The target is a metalloenzyme domain-containing protein.

Target sequence: MSEKVLLISIDGMRADSLEKANHPFIAKMMNNGSFTLHAQTVMPSVTLPCHMSMFHSVPPERHGITTNIYTPQVRPIVGLCEHLRANDKICGFFHNWAELRDLTRPGSLAFSCYSSGDIDYEKSNQFLTDSAIDYINKEKPDFTFLYLGNVDEVGHRYGWMSDEYMTSVYDSWACVERIAGAIPEEYTVIVTSDHGGHGRGHGTDQPEDMTIPILIQGRTTASGQEIGPASILDIAPTVASLLGLQSNKDWEGSCLL

Starting minibinder sequence: LEKFFSFIPKHPIQEIDGEHHVYRVYKMAEDEYILVIYDKKTEDAVWLYHFPKRQLEELLAQV

Predicted complex (target, then binder):
Amino acid sequence: MSEKVLLISIDGMRADSLEKANHPFIAKMMNNGSFTLHAQTVMPSVTLPCHMSMFHSVPPERHGITTNIYTPQVRPIVGLCEHLRANDKICGFFHNWAELRDLTRPGSLAFSCYSSGDIDYEKSNQFLTDSAIDYINKEKPDFTFLYLGNVDEVGHRYGWMSDEYMTSVYDSWACVERIAGAIPEEYTVIVTSDHGGHGRGHGTDQPEDMTIPILIQGRTTASGQEIGPASILDIAPTVASLLGLQSNKDWEGSCLL
Amino acid sequence: LEKFFSFIPKHPIQEIDGEHHVYRVYKMAEDEYILVIYDKKTEDAVWLYHFPKRQLEELLAQV
């Protein structure tokens, strides 16, 4: 029962985009695993604050990060990767947004891959996906984080729910399908987002910004099970539990499984 | 040293053999480069940076 975990964050992916995108792997994950299309992120619904809450299982008023600029924690809280490393778990990061460099403390990661979206965000998403596949199959890390930035980039450029945005959601799910199909079965795959968006931005408490999906598929998940009320704060406790660990005592979320 | 990544070209275009790390730069395409940093003690890659050629040119122009 020693599960391993792949966590995929598709930045800016609205929960209600999944039906419209209609990628076949979305339905496959929902039918074969546990899911919710009604989970809530945190305020402000901004990328770094939301990811800090995802990894630390507390809201921004507790971790202190309320913009995309990291500031040192006055009252430190143990994050997911620090917790995992303290229990001899191996973590790797794959992302195309440089500000996520501050998501973990020094020494928590065995490997870090940054791909510049300046190449092309879709190509960067594919590079990260292929790099994560190779890393997972060769090193068998306990935890891998894959951040895919193209959906958010396209949302800002063309508008949330535009034809271009919907294509970017579909293409991001093609990446999910490819990695999920290429890694060992002991990996539980979690797909979520940090926030949604509306117009050409996000950061508000509007439902379109706050409502995020969480999809979980692994050999220990119930098939076709809709999850009850859920929060982005629940991700770190869920990952820890899948890895056979208790949550850190200061975490405010709960395991979803 | 290339055992982690099947898509990396066989030969780097530049290699620096440091005291504790090996630094290798690979050309993937005309505007697409990779820097990989390997820890000599563990023989593992610890860092990979994938970037466009123009970023490198901009950085070097300031040297």

All structures and outcomes described here are predictions from a structural model, plausible but not verified by experiment.

The first design makes the substitution F7→Y in the starting binder, which serves as the parent sequence until a variant improves on it. F7 lies in a loop and rests against target helix residues F127, S131 and D134. The modelled interface is essentially unchanged. Tyrosine keeps this packing and adds a hydrogen bond to target S131, which may only repay the cost of taking its hydroxyl out of water. F7 is retained.

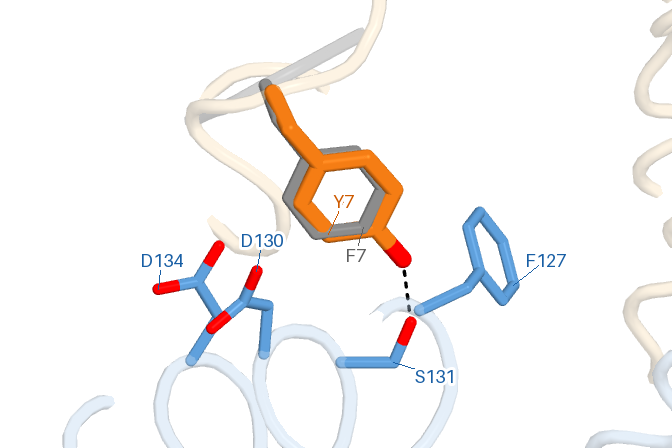
Binder F7→Y beside target F127, D130, S131 and D134, with the old side chain in gray, the new one in orange and target residues in blue. Dashes in these pictures mark polar contacts in a single prediction; the text goes by what most predictions agree on, which may be fewer bonds.

Y49→F removes the hydroxyl from a residue in the binder's fourth strand that packs against target Y114. The modelled interface neither improves nor deteriorates, and Y49 stays. Phenylalanine meets Y114 too, suggesting that this contact does not need the hydroxyl. Elsewhere, binder F4 loses contact with target K138.

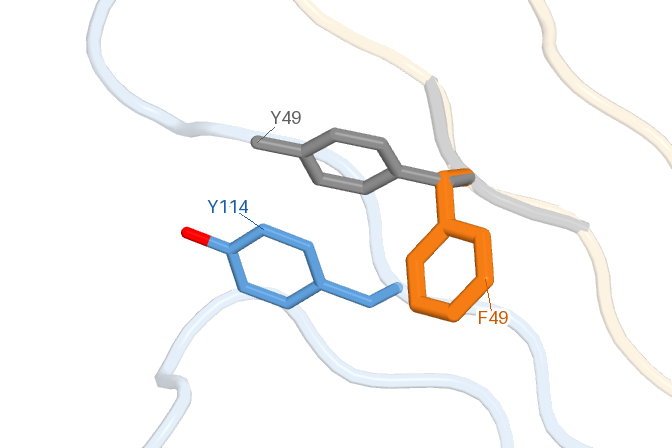
Binder Y49→F next to target Y114.

H50→T alters the next residue of that strand. The histidine backbone hydrogen-bonds to the backbone of target Y114 and S116, while its side chain hydrogen-bonds to S115 and packs against S115, I119 and F127. With threonine, the modelled interface deteriorates, so the parent sequence stands. The binder can no longer be placed reliably, perhaps because a short, branched side chain cannot fill the space of the ring.

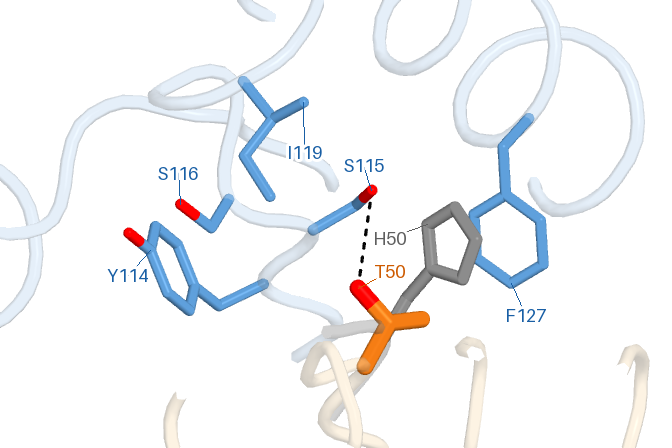
Binder H50→T with target Y114, S115, S116, I119 and F127.

H50→W puts a larger ring where the binder's histidine meets target S115, I119 and F127. The modelled interface deteriorates, and the substitution is dropped. No dependable bound arrangement emerges. Tryptophan is aromatic and can donate a hydrogen bond, but is probably the wrong size and shape for this site.

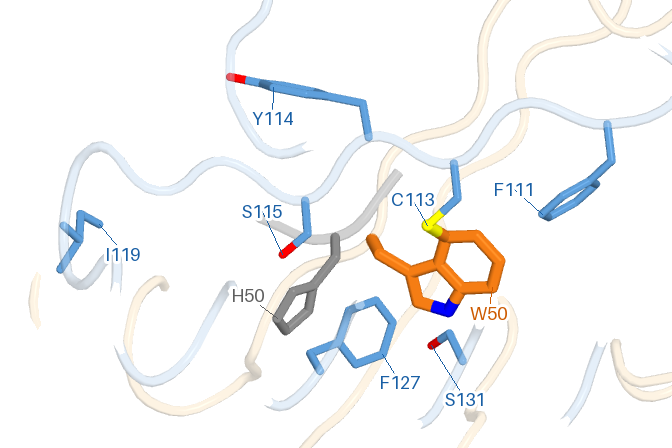
Binder H50→W among target F111, C113, Y114, S115, I119, F127 and S131.

F7→I replaces the binder ring lying against target F127, S131 and D134 with a branched aliphatic group. This leaves the modelled interface about level with that of the parent sequence, which is kept. Isoleucine contacts target F127, D130 and S131, and its backbone hydrogen-bonds to D134. Together with the tyrosine result, this suggests that nonpolar bulk suffices here, aromatic or otherwise.

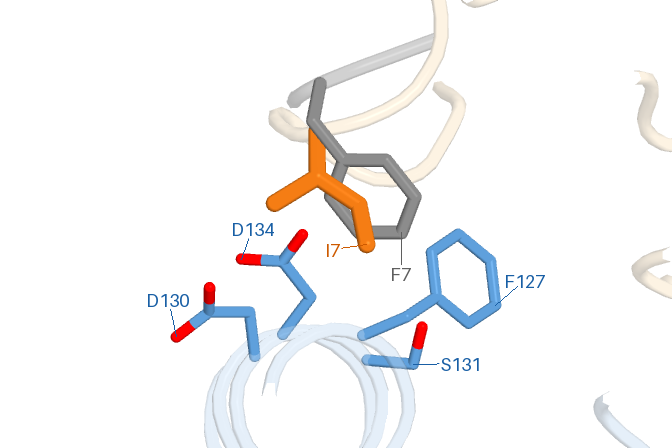
Binder F7→I alongside target F127, D130, S131 and D134.

L48→V shortens a binder strand residue that packs against target F111, C113 and F127 and pairs through its backbone with S112 and Y114. The modelled interface holds steady, and L48 remains. Valine preserves all of these interactions, although binder F4 slips away from target K138. The hydrophobic patch apparently accepts a somewhat smaller side chain.

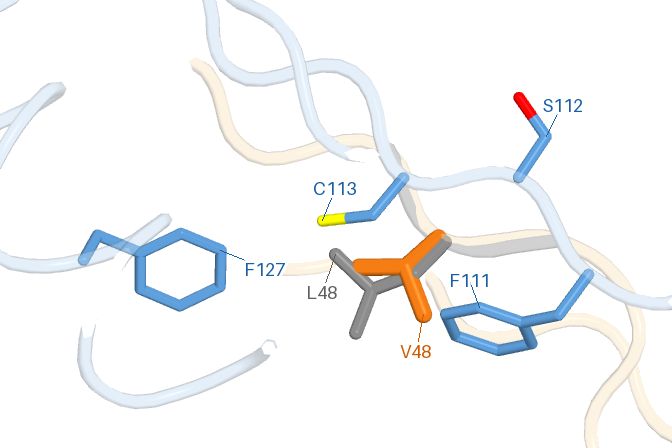
Binder L48→V facing target F111, S112, C113 and F127.

In H50→I, a purely nonpolar residue replaces the binder histidine that hydrogen-bonds to target S115 and touches I119 and F127. The result is a deterioration of the modelled interface, and histidine is kept. The binder's position becomes uncertain, which suggests that hydrophobicity alone cannot stand in for the flat, polar ring.

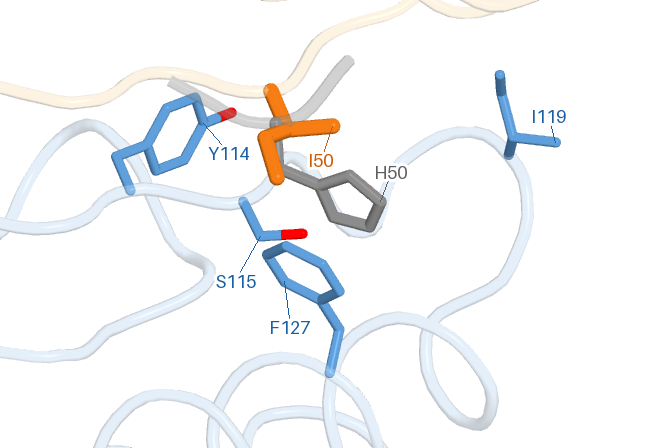
Binder H50→I with target Y114, S115, I119 and F127.

H50→K introduces a flexible, positively charged side chain at the same binder position, in place of the ring against target S115, I119 and F127. Here too the modelled interface deteriorates, leaving the parent sequence in place. There is no trustworthy arrangement from which to read contacts. Lysine can donate hydrogen bonds, but it lacks the ring's shape, and its charge may be costly beside nonpolar residues.

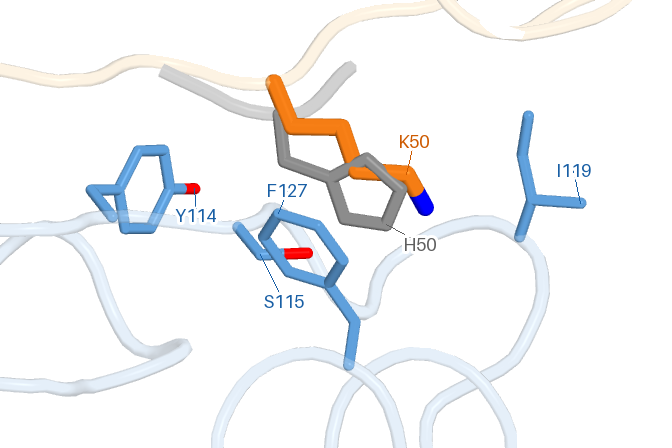
Binder H50→K near target Y114, S115, I119 and F127.

H50→F keeps a flat ring where the binder touches target S115, I119 and F127, but removes the nitrogens available for bonding to S115. The modelled interface deteriorates and the design is set aside. The model cannot position this variant with confidence, so aromaticity seems insufficient without histidine's size and polarity.

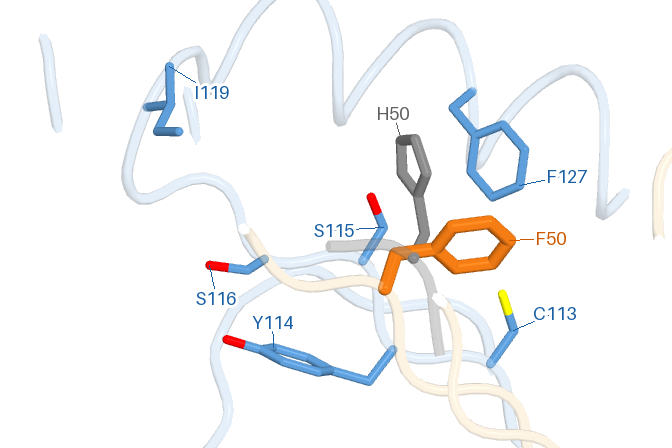
Binder H50→F among target C113, Y114, S115, S116, I119 and F127.

W47→K changes a residue of the binder's fourth strand that leans on target S112. Relative to the parent sequence, the modelled interface deteriorates, and W47 is retained. The bound arrangement becomes unreliable, which the modest original contact does not readily explain. Tryptophan may help to support the strand within the binder itself.

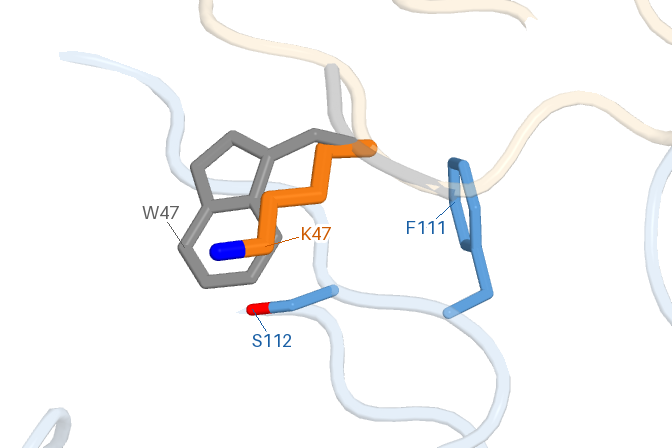
Binder W47→K with target F111 and S112, the variant superimposed on the pose of the parent sequence.

H50→M offers a flexible, uncharged side chain in place of the binder histidine nestled against target S115, I119 and F127. The modelled interface deteriorates, so H50 again stays. No well-defined complex is predicted. Methionine can adapt to many nonpolar sites, but presumably cannot reproduce the combination of a compact ring and a hydrogen bond.

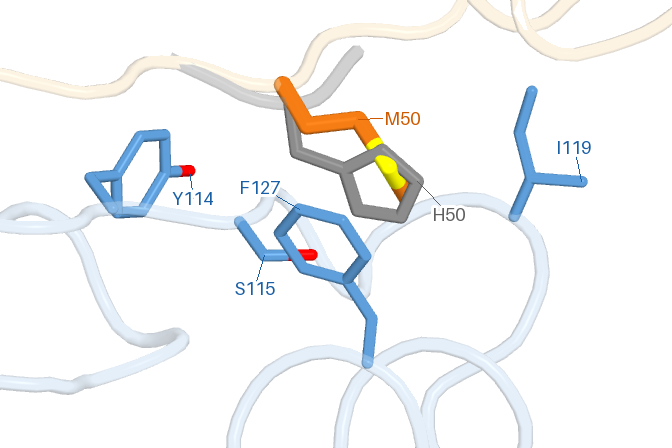
Binder H50→M beside target Y114, S115, I119 and F127.

F4→P falls in the binder's N-terminal loop, where phenylalanine lies against target helix residues K138 and E139. The modelled interface improves, and this design becomes the parent sequence. Proline gives up that packing, but its backbone hydrogen-bonds to K138, and neighbouring binder F5 gains contact with target Y135. A likely explanation is that proline restricts the loop to a shape that suits the helix.

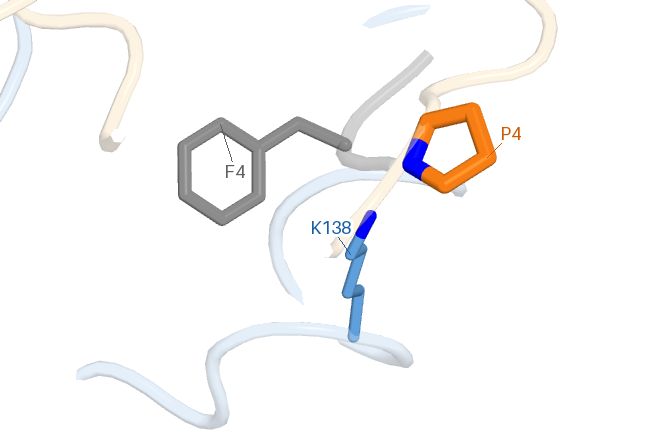
Binder F4→P at target K138, with the previous binder superimposed on the new pose.

L48→K places a charge at the binder position that covers target F111, C113 and F127 and pairs with the S112 and Y114 backbone. The modelled interface deteriorates, and leucine is kept. The variant has no reliable placement on the target. Since valine is tolerated, the probable difficulty is burying a charged group in a hydrophobic patch.

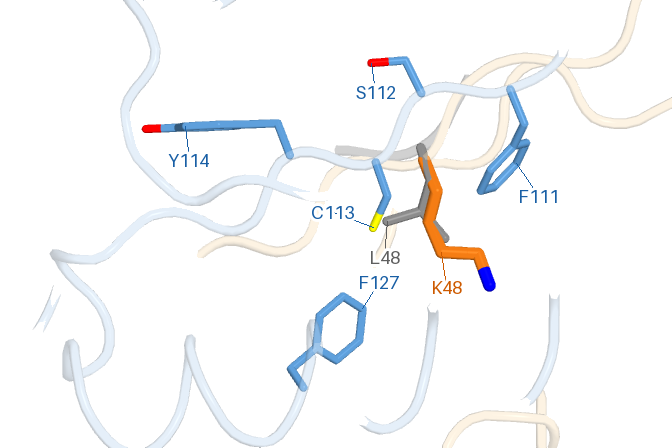
Binder L48→K facing target F111, S112, C113, Y114 and F127.

P4→Y returns an aromatic residue to the binder loop, replacing the proline whose backbone bonds to target K138. The modelled interface deteriorates, so P4 is carried forward. Tyrosine packs against target K138 and E139 and hydrogen-bonds to E139, but binder F5 loses contact with target D134 and Y135, and binder Q55 loses its hydrogen bond to target S116. Loop shape appears to matter more here than the contacts a large ring can make.

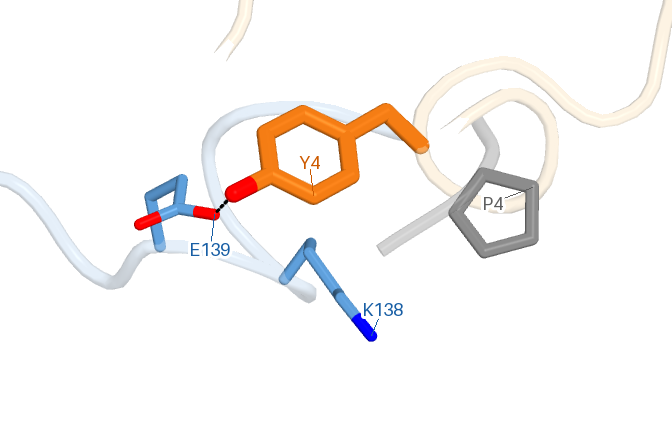
Binder P4→Y next to target K138 and E139.

D44→K reverses the charge of a binder loop residue that makes no stable target contact but sits near the similarly negative target E139. With lysine, the modelled interface improves, and the substitution joins the parent sequence. K44 forms a salt bridge with E139. Binder E2 also gains one with target K138, while binder F5 loses contact with target Y135. Turning repulsion into attraction is the likely source of the benefit.

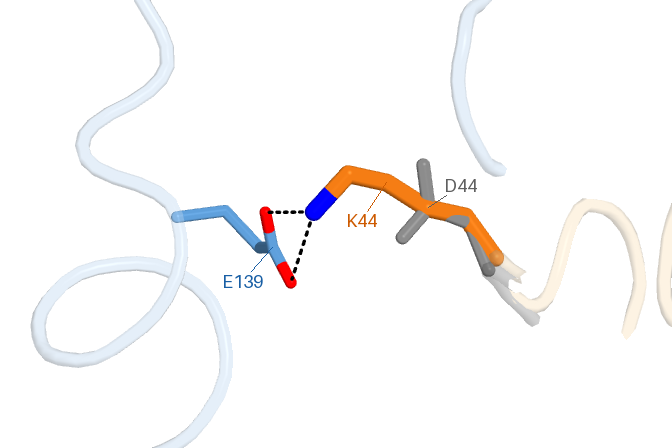
Binder D44→K opposite target E139.

H50→E puts an acid in place of the binder histidine that bonds to target S115 and packs against S115, I119 and F127. The modelled interface deteriorates sharply, and the design is discarded. Glutamate keeps the backbone pairing, the S115 interactions and the F127 contact, but no longer touches I119. Binder P52 and R54 lose their contacts with target D118, although binder F5 regains target Y135. The hydrogen bond alone thus seems insufficient, and a partly buried negative charge near D118 may add a penalty.

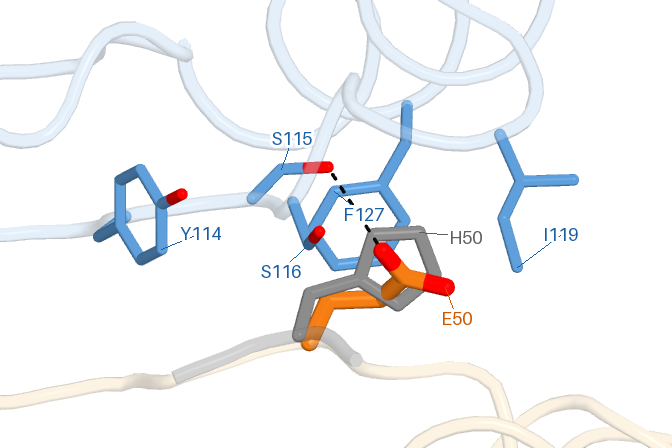
Binder H50→E with target Y114, S115, S116, I119 and F127.

P52→E affects the loop just after the binder's fourth strand, where proline rests on target D118 and I119. A deterioration of the modelled interface follows, and P52 stays. Glutamate still touches I119 but not D118, and binder R54 loses its hydrogen bond to the D118 backbone. Repulsion from that aspartate, a looser loop, or both could be responsible.

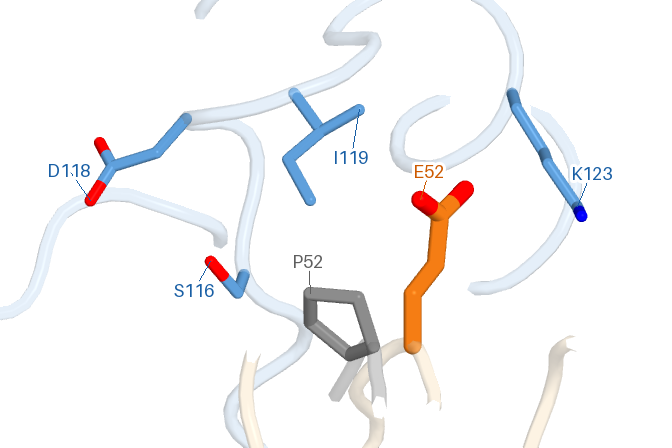
Binder P52→E near target S116, D118, I119 and K123.

F51→V shrinks a residue in the binder's fourth strand that only grazes target S116 and I119. The modelled interface improves greatly, and the substitution is adopted. Valine packs against target Y114. Binder F5 gains target Y135 and loses target F94, while binder P52 and R54 lose their contacts with target D118. These exchanges do not fully explain so large a gain. Valine favors strand conformations and may seat the pairing strand better than a bulky, little-used ring.

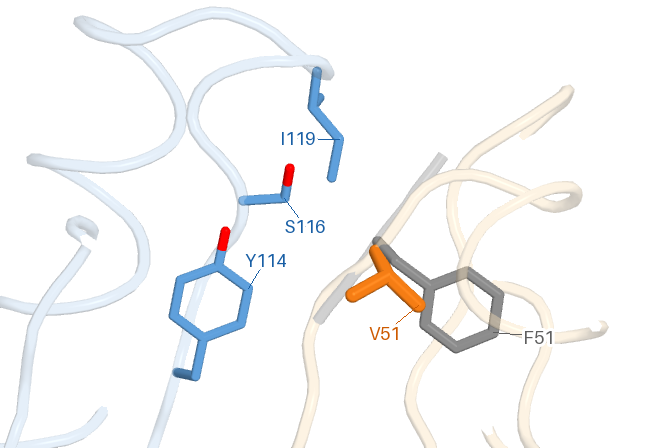
Binder F51→V beside target Y114, S116 and I119.

The best design overall combines F4→P, D44→K and F51→V, and its modelled interface is confidently predicted and much improved over the start.

Final sequence: LEKPFSFIPKHPIQEIDGEHHVYRVYKMAEDEYILVIYDKKTEKAVWLYHVPKRQLEELLAQV

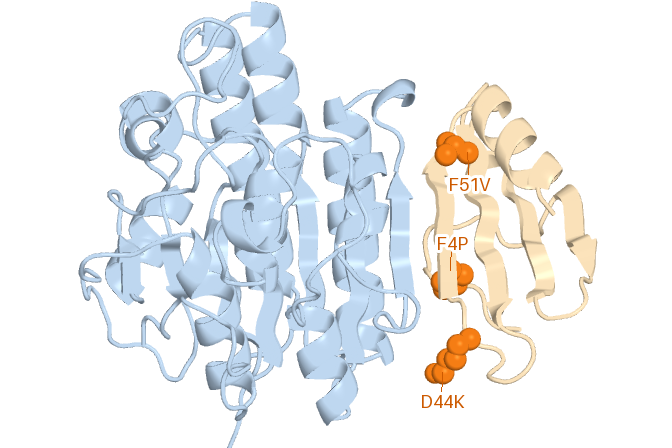
The whole final complex, with the target in pale blue, the binder in pale orange and side chains that differ from the start as orange spheres.

Against this target, the predictions favor a binder strand whose backbone, at positions 46, 48 and 50, pairs with target S112, Y114 and S116. Binder position 50 is the most selective of those tested: histidine bonds to target S115 while packing against I119 and F127, and every replacement tried does worse. Binder position 48 calls for a nonpolar residue, leucine or valine, over target F111, C113 and F127. Against target Y114, either tyrosine or phenylalanine serves at binder position 49, and valine is strongly preferred to phenylalanine at 51.

Along the target helix, the predictions favor nonpolar bulk at binder position 7, where phenylalanine, tyrosine and isoleucine are comparable, and proline over an aromatic residue at 4. Binder F5 and S6 also engage this helix, though neither is varied. At the edges, complementary charge appears useful, most clearly binder K44 opposite target E139; the final model also pairs binder E2 with target K138 and binder E32 with target K123. The choices to avoid in the binder are replacing H50, placing lysine at 47 or 48, and setting an acidic residue at 44 or 52, close to the target's own E139 and D118.